Antibody Fv variants against a phage head closure protein

The starting design is an antibody Fv, a heavy and a light variable domain, set against a phage head closure protein from Eubacteriales. All structures and binding changes here are computational predictions, not experimental observations.

Target sequence: MFSEVIELIDIISKVDENGFEINEEIKTEVFANKKSISASEFYESQKLGYKLSVMFEIRVSDFDEHEFILYENKKYKIERTYQKNTEILEIVCSKVV

Starting design: VH: EVQLEESGGGLVTPGGSLRLSCAASGYSFNIHSMSWVRQTPEKRLEWVAFIKARDSIKSYPDTVKGRFTISRDDAKNTLYLQMSSLQSEDTAMYYCTRFFLFSMDYWGRGTTLTVSS VL: QAVVTQESALTTSPGETVTLTCRSSTGAVTTSNYANWVQEKPDHLFTGLIGAYGDRLAGVPVRFSGSLIGGKAALTITGAQTEDEAIYFCALRYNGLYVFGGGTKLTVL

Backbone model:
């Protein structure tokens, strides 16, 4: 059962009406479960050089090459994904400063 | 088993147009991002187009932007690359690839495009 | 723009450990570059080996491993076999765009 809602974020580049390049965020709401960070995930993050802030379970079918999420009005970078089974994907996120 | 089969390559004169197709099978096509990658005669690989599954967001490098259009037909499990204003530098073997979790895991066998006067 | 650089050729022997590297002109390679490794065998047979984060893709032998070492992406083959003779490409992602390296021809003698 998924008890949270998070937004998956894509960033695309556009040219505005004045010819300047701008970025636009596209947000997609998905159901999620917030997960405790395990010892193995902590060691994995240290090896990869990022500091874990939060983990979620989402449906594999909801994920499509997203790099960021919005949760409780804060942006996080998806640092790594783990496919737990055919239906569940764990996403490992760090806080964006 | 995942299978990707490209078709539609051929010989085109400069300035011409051509559409490539990639027939996909063995997986849920409608939930996977897809890409086109080409290998030039000099054996360099160049990414040329990307399309997301759900929202169909498309991406292109500057070298082909405005000339190439990637598209998909989920009912037919088919990926397309519409190419126009073709130049000699577009001569290559064109491959479709499947993405999963930021990874290009499956590749087709390719189809050859030759742009020659 | 970004240039991805690989060794042009490497030679190894069966049973040996060999490491191929992938360098970015923009700086150190990080997990934000989503490094991919792809194998090309004759006749134009491309197979994904290592995905983002250094994970082995489905069906890839355990002798292949991916990592980030010294600011580069690395593909290590532990105990090379004669069938590993191939061309190996890496790809790095920059702002939604993938750039391939020139490929490394691995010879196993």

Numbering runs sequentially along each chain rather than by an antibody scheme. Binder residues are labelled heavy or light, and all others belong to the target.

The Fv sits over the target's acidic loop from F63 to E67 and the neighbouring strands and helix. In CDR-H3, heavy F99 lies against E65, heavy F100 against V60 and Q83, heavy L101 against F63 and L89, and heavy F102 along F63, E65, H66 and E67. Heavy S33 hydrogen-bonds to D64, while CDR-H2 reaches from this loop to D10, which forms a salt bridge with heavy K52. Light D55 pairs with R80, and light R93 with E67.

Variant 1. Heavy F102Y is predicted to be severely damaging. The phenylalanine lies along F63, E65, H66 and E67, and its backbone hydrogen-bonds to E65. With tyrosine, the complex cannot be modelled reliably. The only addition is a hydroxyl, which suggests that the site has little room for a polar ring tip. The starting design remains the working design.

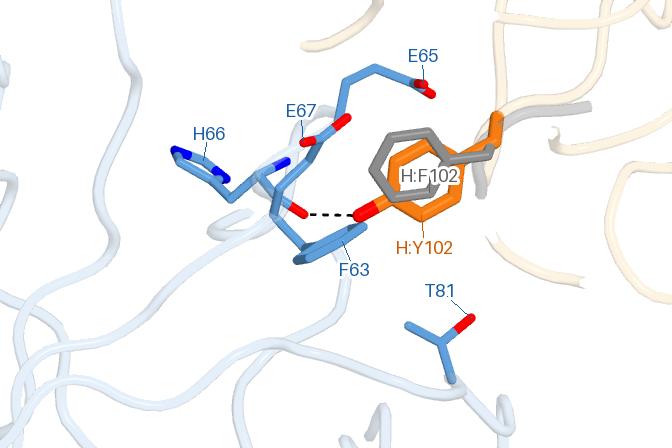
Heavy F102Y beside target F63, E65, H66, E67 and T81, with the old side chain gray, the new one orange and target residues blue. The close-ups each come from a single predicted structure, whose polar contacts are dashed; the text counts only contacts that most of the models share.

Variant 2. With heavy S33N + F99H + F102K, predicted affinity falls sharply. The replacements alter the serine that bonds to D64 and both rings that touch E65, and no trustworthy placement emerges. Polar and basic groups might seem suited to an acidic loop, but they may not make up for the lost nonpolar surface. The blame cannot be divided, and none is kept.

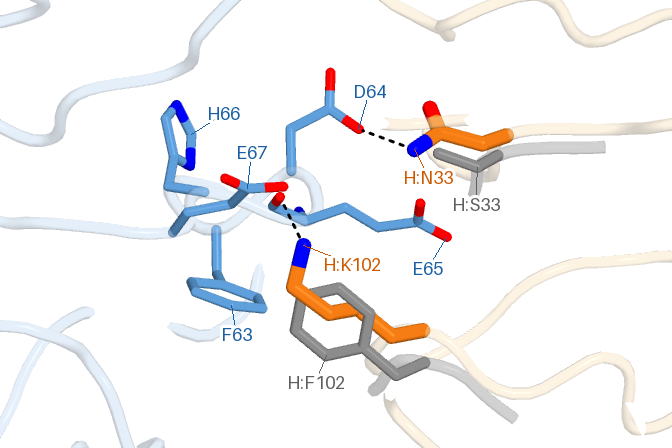
Heavy F102K and heavy S33N with target F63, D64, E65, H66 and E67.

Variant 3. Heavy F99K + F102R ranks far lower than the working design. Both phenylalanines lie against E65, and their positively charged successors leave the binding geometry uncertain. A plausible reading is that flat rings fit this loop better than flexible chains that are costly to strip of water. The pair is dropped.

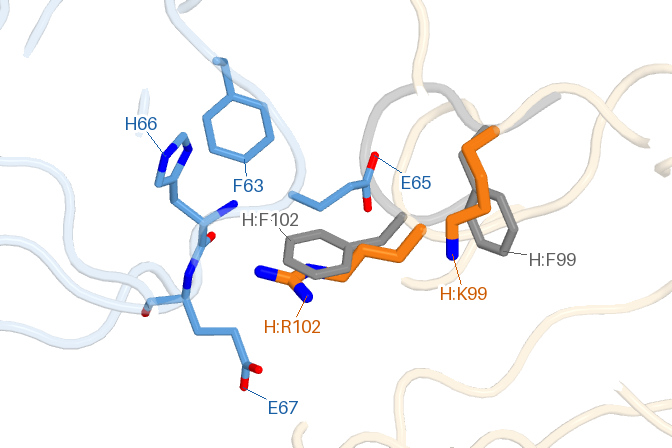
Heavy F102R and heavy F99K, laid onto the earlier design's pose, with target F63, E65, H66 and E67.

Variant 4. Heavy A53H is predicted to be tolerated, with no clear gain. The backbone hydrogen bond to D64 survives, and the histidine also rests against D64 and bonds to the backbone of F63. Heavy R54 gains a salt bridge with D62 but loses its bond to the S61 backbone. There seems to be room for a larger residue, yet the added contacts bring no net benefit, so alanine stays.

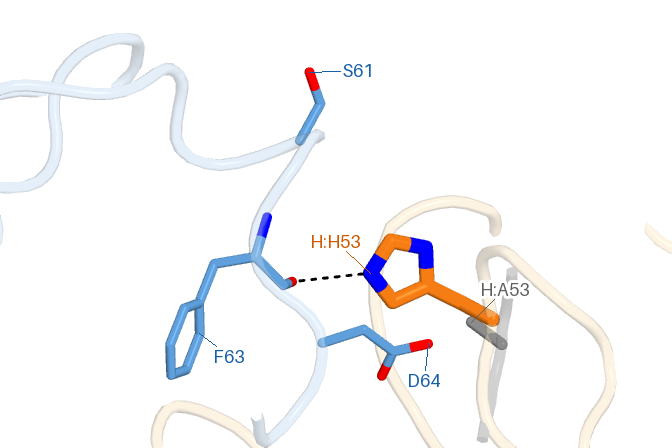
Heavy A53H next to target S61, F63 and D64.

Variant 5. Heavy F99L + light D55Y is predicted to be highly damaging. One replacement removes a ring from E65, and the other removes the negative charge paired with R80. The modelled complex is too uncertain to show new contacts. Either loss could be responsible, and the working design is unchanged.

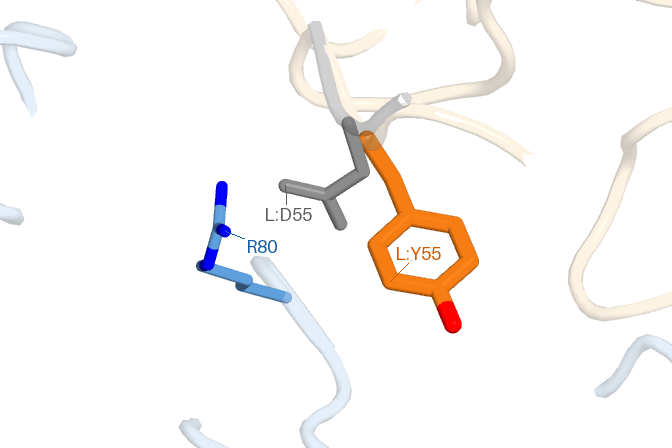
Light D55Y, laid onto the earlier design's pose, near target R80.

Variant 6. For heavy S33I + F99Y + light Y53I, predicted affinity drops steeply. Heavy I33 lacks the hydroxyl that bonds to D64, heavy Y99 adds one to the ring beside E65, and light I53 cannot offer R80 the aromatic face that often suits arginine. Without a dependable structure, these remain only possible causes. All three are discarded.

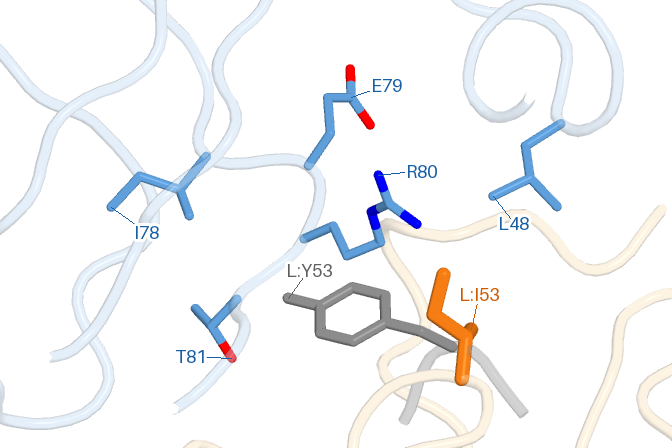
Light Y53I with target I78, E79, R80 and T81.

Variant 7. Heavy L101H ranks level with the working design. Like leucine, histidine touches F63 and L89 and keeps the backbone bond to E65, and it adds a hydrogen bond to T81. Meanwhile heavy F100 loses V60, heavy F102 loses F63, and heavy R54 loses its bond to the D62 backbone. Gains and losses appear to cancel, and leucine is retained.

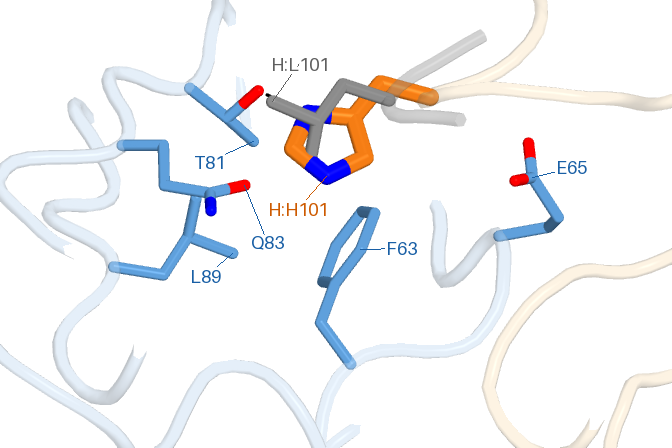
Heavy L101H among target F63, E65, T81, Q83 and L89.

Variant 8. Heavy F50L + light G96L is predicted to be advantageous. Heavy L50 only grazes E65, where the phenylalanine rested firmly, and light L96 brushes I11 and I12, where glycine had no lasting contact. Heavy S33 adds a backbone bond to D64, heavy R54 trades its bond to the D62 backbone for a salt bridge with that residue, and heavy L101 loses its backbone bond to E65. The faint new contacts hardly explain the gain, which may come from a small resettling of the interface. Neither replacement can be credited alone, and both enter the working design.

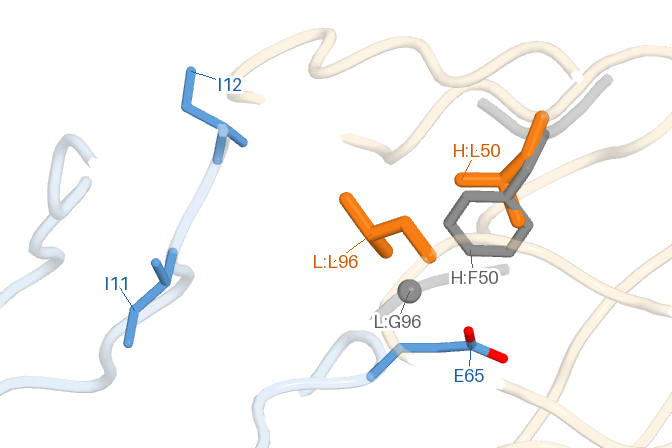
Heavy F50L and light G96L with target I11, I12 and E65.

Variant 9. Light D55G ranks lower. The aspartate's salt bridge with R80 disappears, and glycine makes no stable contact in its place. Heavy R54 also loses its salt bridge with D62. The result suggests that a negative charge opposite R80 is useful, so the aspartate stays.

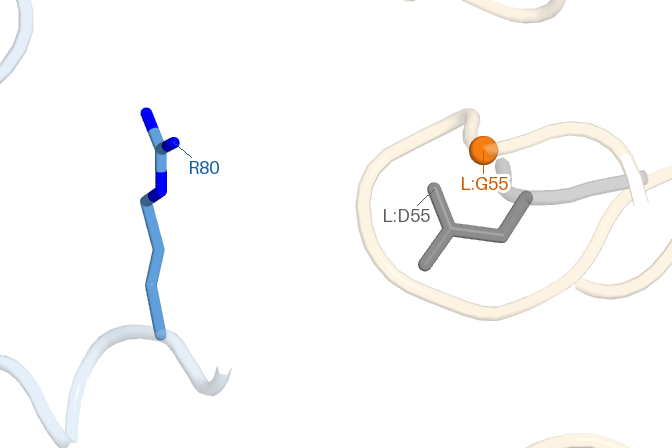
Light D55G opposite target R80.

Variant 10. With heavy I57K + F102Y, predicted affinity falls a long way. Heavy I57 lies against D10, I12 and I26, and heavy F102 along the acidic loop, but the variant has no reliable placement. The tyrosine was already very damaging alone in variant 1, so this says little about the lysine. Neither is adopted.

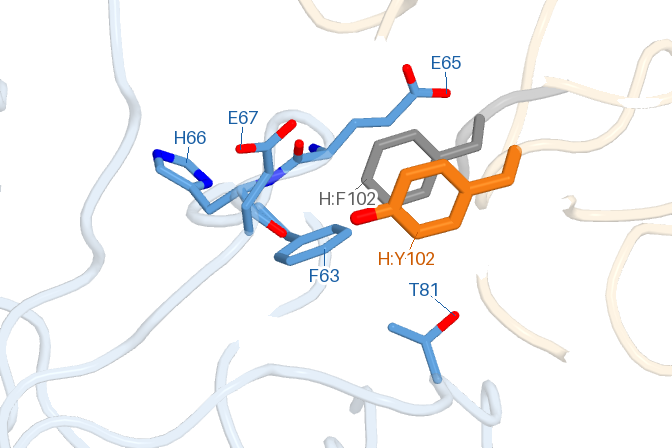
Heavy F102Y with target F63, E65, H66, E67 and T81.

Variant 11. Heavy D55R raises predicted affinity. The aspartate sits close to the like-charged D10, whereas the arginine makes no persistent contact in this model. Heavy R54 switches its salt bridge from D62 to D10 and gains a hydrogen bond to T28, while heavy I57 leaves I26. The benefit probably comes from relieving repulsion and making CDR-H2 more positive beside an acidic surface. The replacement joins the working design.

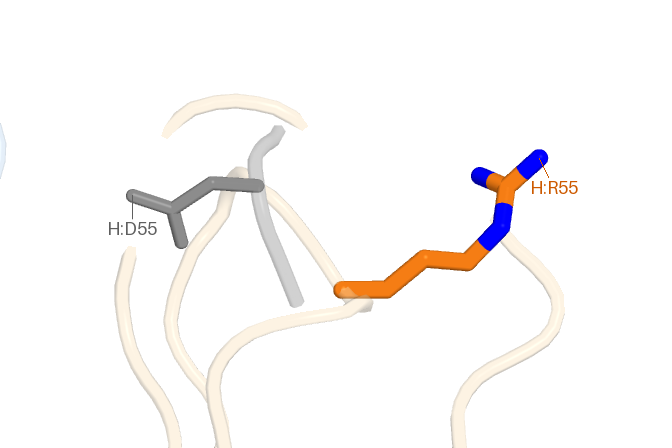
Heavy D55R, with the old binder laid onto the new pose and no target residue close enough to be drawn.

Variant 12. Heavy F100L is predicted to be strongly damaging. The phenylalanine rests against V60 and Q83, and with leucine the Fv finds no well-defined position. Both residues are hydrophobic, so the ring's reach or flat shape is probably what counts. Phenylalanine is kept.

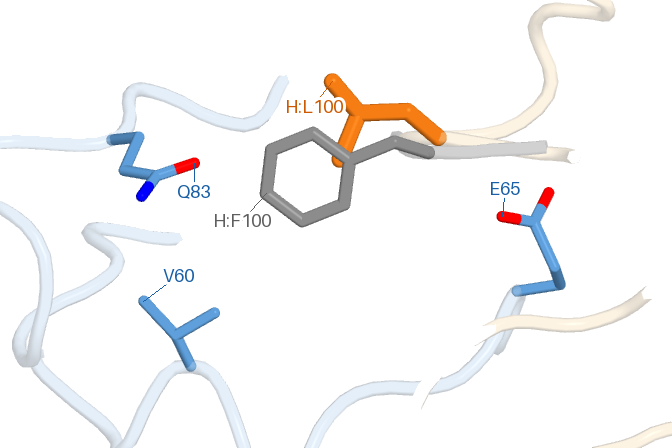
Heavy F100L near target V60, E65 and Q83.

Variant 13. Heavy F102K ranks much lower. Lysine keeps the backbone bond and contact with E65 and adds hydrogen bonds to the backbones of E65 and H66, but it gives up the ring's contacts with F63 and E67. Elsewhere, heavy R55 reaches I26 and T28, while heavy R54 loses its salt bridge with D10. The new polar bonds apparently cannot replace a ring spread across the loop, and the variant is set aside.

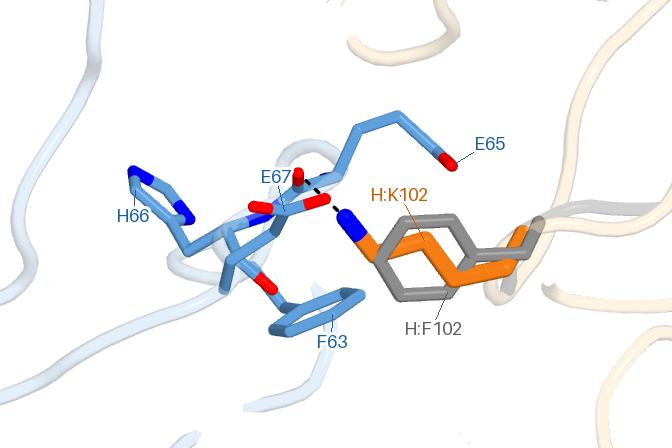
Heavy F102K against target F63, E65, H66 and E67.

Variant 14. Heavy S56K + I57V + light R93M ranks higher. Heavy K56 has no regular contact, where serine grazed I12. Heavy V57 touches both D10 and I12, where isoleucine had retained only D10. Light M93 gives up the salt bridge with E67 and merely skims that residue. Heavy S33 moves its hydrogen bonding from D64 to E65, and heavy R54 regains its salt bridge with D62. A closer fit at I12 or extra positive charge in CDR-H2 may contribute, but the effects cannot be separated. All three pass into the working design.

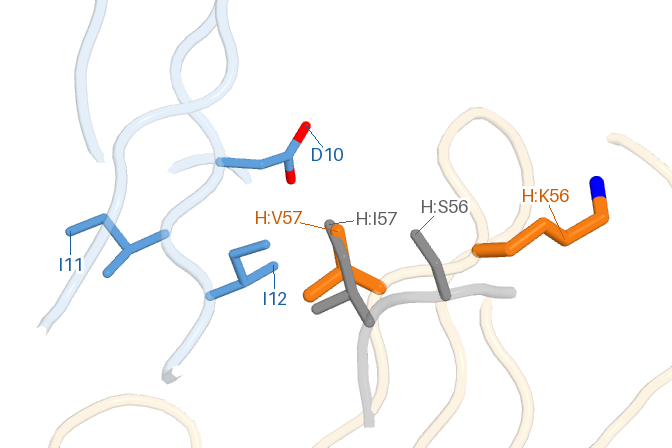
Heavy I57V and heavy S56K beside target D10, I11 and I12.

Variant 15. Heavy I31T leaves predicted affinity essentially unchanged. Both side chains rest against S61 in the target's short helix. They share a branched shape, which may be enough for this contact regardless of polarity. The working design keeps isoleucine.

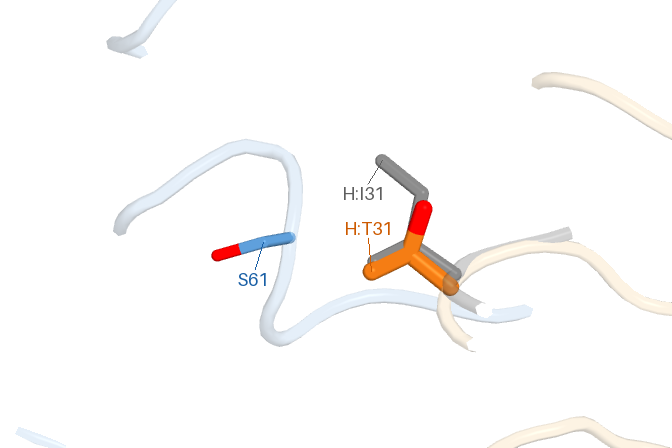
Heavy I31T next to target S61.

Variant 16. Heavy S33N + R54K is predicted to be very damaging. The serine hydrogen-bonds to E65, while the arginine touches T28, pairs with D62 and bonds to D64 through its backbone. The variant yields no credible binding arrangement. Asparagine may not reproduce the serine's bond, and lysine lacks arginine's broad hydrogen-bonding head, but either could be the cause. Neither is carried forward.

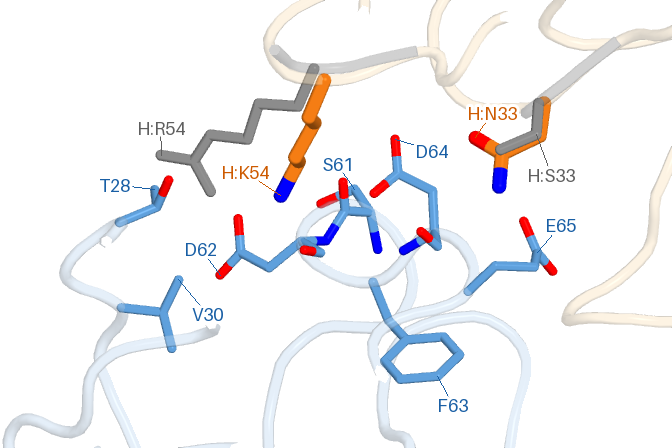
Heavy R54K and heavy S33N, laid onto the earlier design's pose, with target T28, D62, D64 and E65.

Variant 17. With heavy S33G + R54K + F102M, predicted affinity falls. Glycine loses the hydrogen bond to E65. Lysine keeps the backbone bond to D64 and bonds to the S61 backbone, but no longer engages T28 or D62. Methionine holds on to E65 while losing F63, H66 and E67. A new salt bridge from heavy R55 to D10 and a hydrogen bond from light T31 to E79 do not appear to compensate. No single replacement can be blamed, and the working design stands.

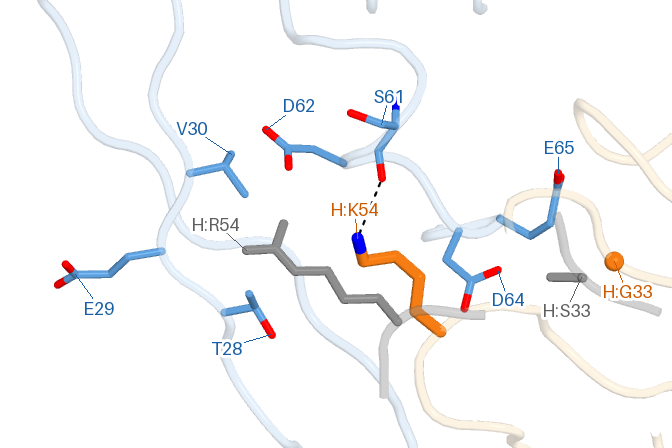
Heavy R54K and heavy S33G with target T28, S61, D62, D64 and E65.

The best design overall is variant 14, which carries heavy F50L + D55R + S56K + I57V and light R93M + G96L. It ranks far higher than the starting design, and its interface is predicted with confidence. In this final model, heavy R55 lies against I26 and hydrogen-bonds to T28 and the K27 backbone.

Final design: VH: EVQLEESGGGLVTPGGSLRLSCAASGYSFNIHSMSWVRQTPEKRLEWVALIKARRKVKSYPDTVKGRFTISRDDAKNTLYLQMSSLQSEDTAMYYCTRFFLFSMDYWGRGTTLTVSS VL: QAVVTQESALTTSPGETVTLTCRSSTGAVTTSNYANWVQEKPDHLFTGLIGAYGDRLAGVPVRFSGSLIGGKAALTITGAQTEDEAIYFCALMYNLLYVFGGGTKLTVL

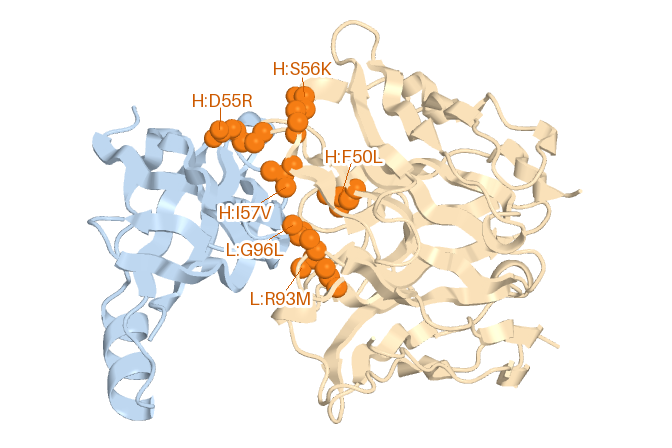
The whole final complex, with the target pale blue, the binder pale orange and side chains that differ from the start as orange spheres.

Against this target, the predictions favor an aromatic CDR-H3 over the loop from F63 to E67. The evidence is clearest for phenylalanine at heavy 102, along the loop, and at heavy 100, against V60 and Q83. Heavy F99 is also prudent to keep, although its replacements all fail in company with others. Heavy 101 accepts leucine or histidine, heavy 53 alanine or histidine, and heavy 31 isoleucine or threonine.

Around this core, the predictions favor complementary charge: a basic CDR-H2, with heavy K52 at D10, heavy R54 at D62 and arginine at heavy 55, and an aspartate at light 55 facing R80. Support for the small hydrogen-bonding serine at heavy 33, the arginine at heavy 54 and the tyrosine at light 53 comes only from combined replacements. The salt bridge from light 93 to E67 appears dispensable, at least alongside heavy K56 and V57. The changes to avoid are an acid at heavy 55 beside D10, loss of the acid facing R80, and exchanging the CDR-H3 phenylalanines for basic, smaller or hydroxyl-bearing side chains.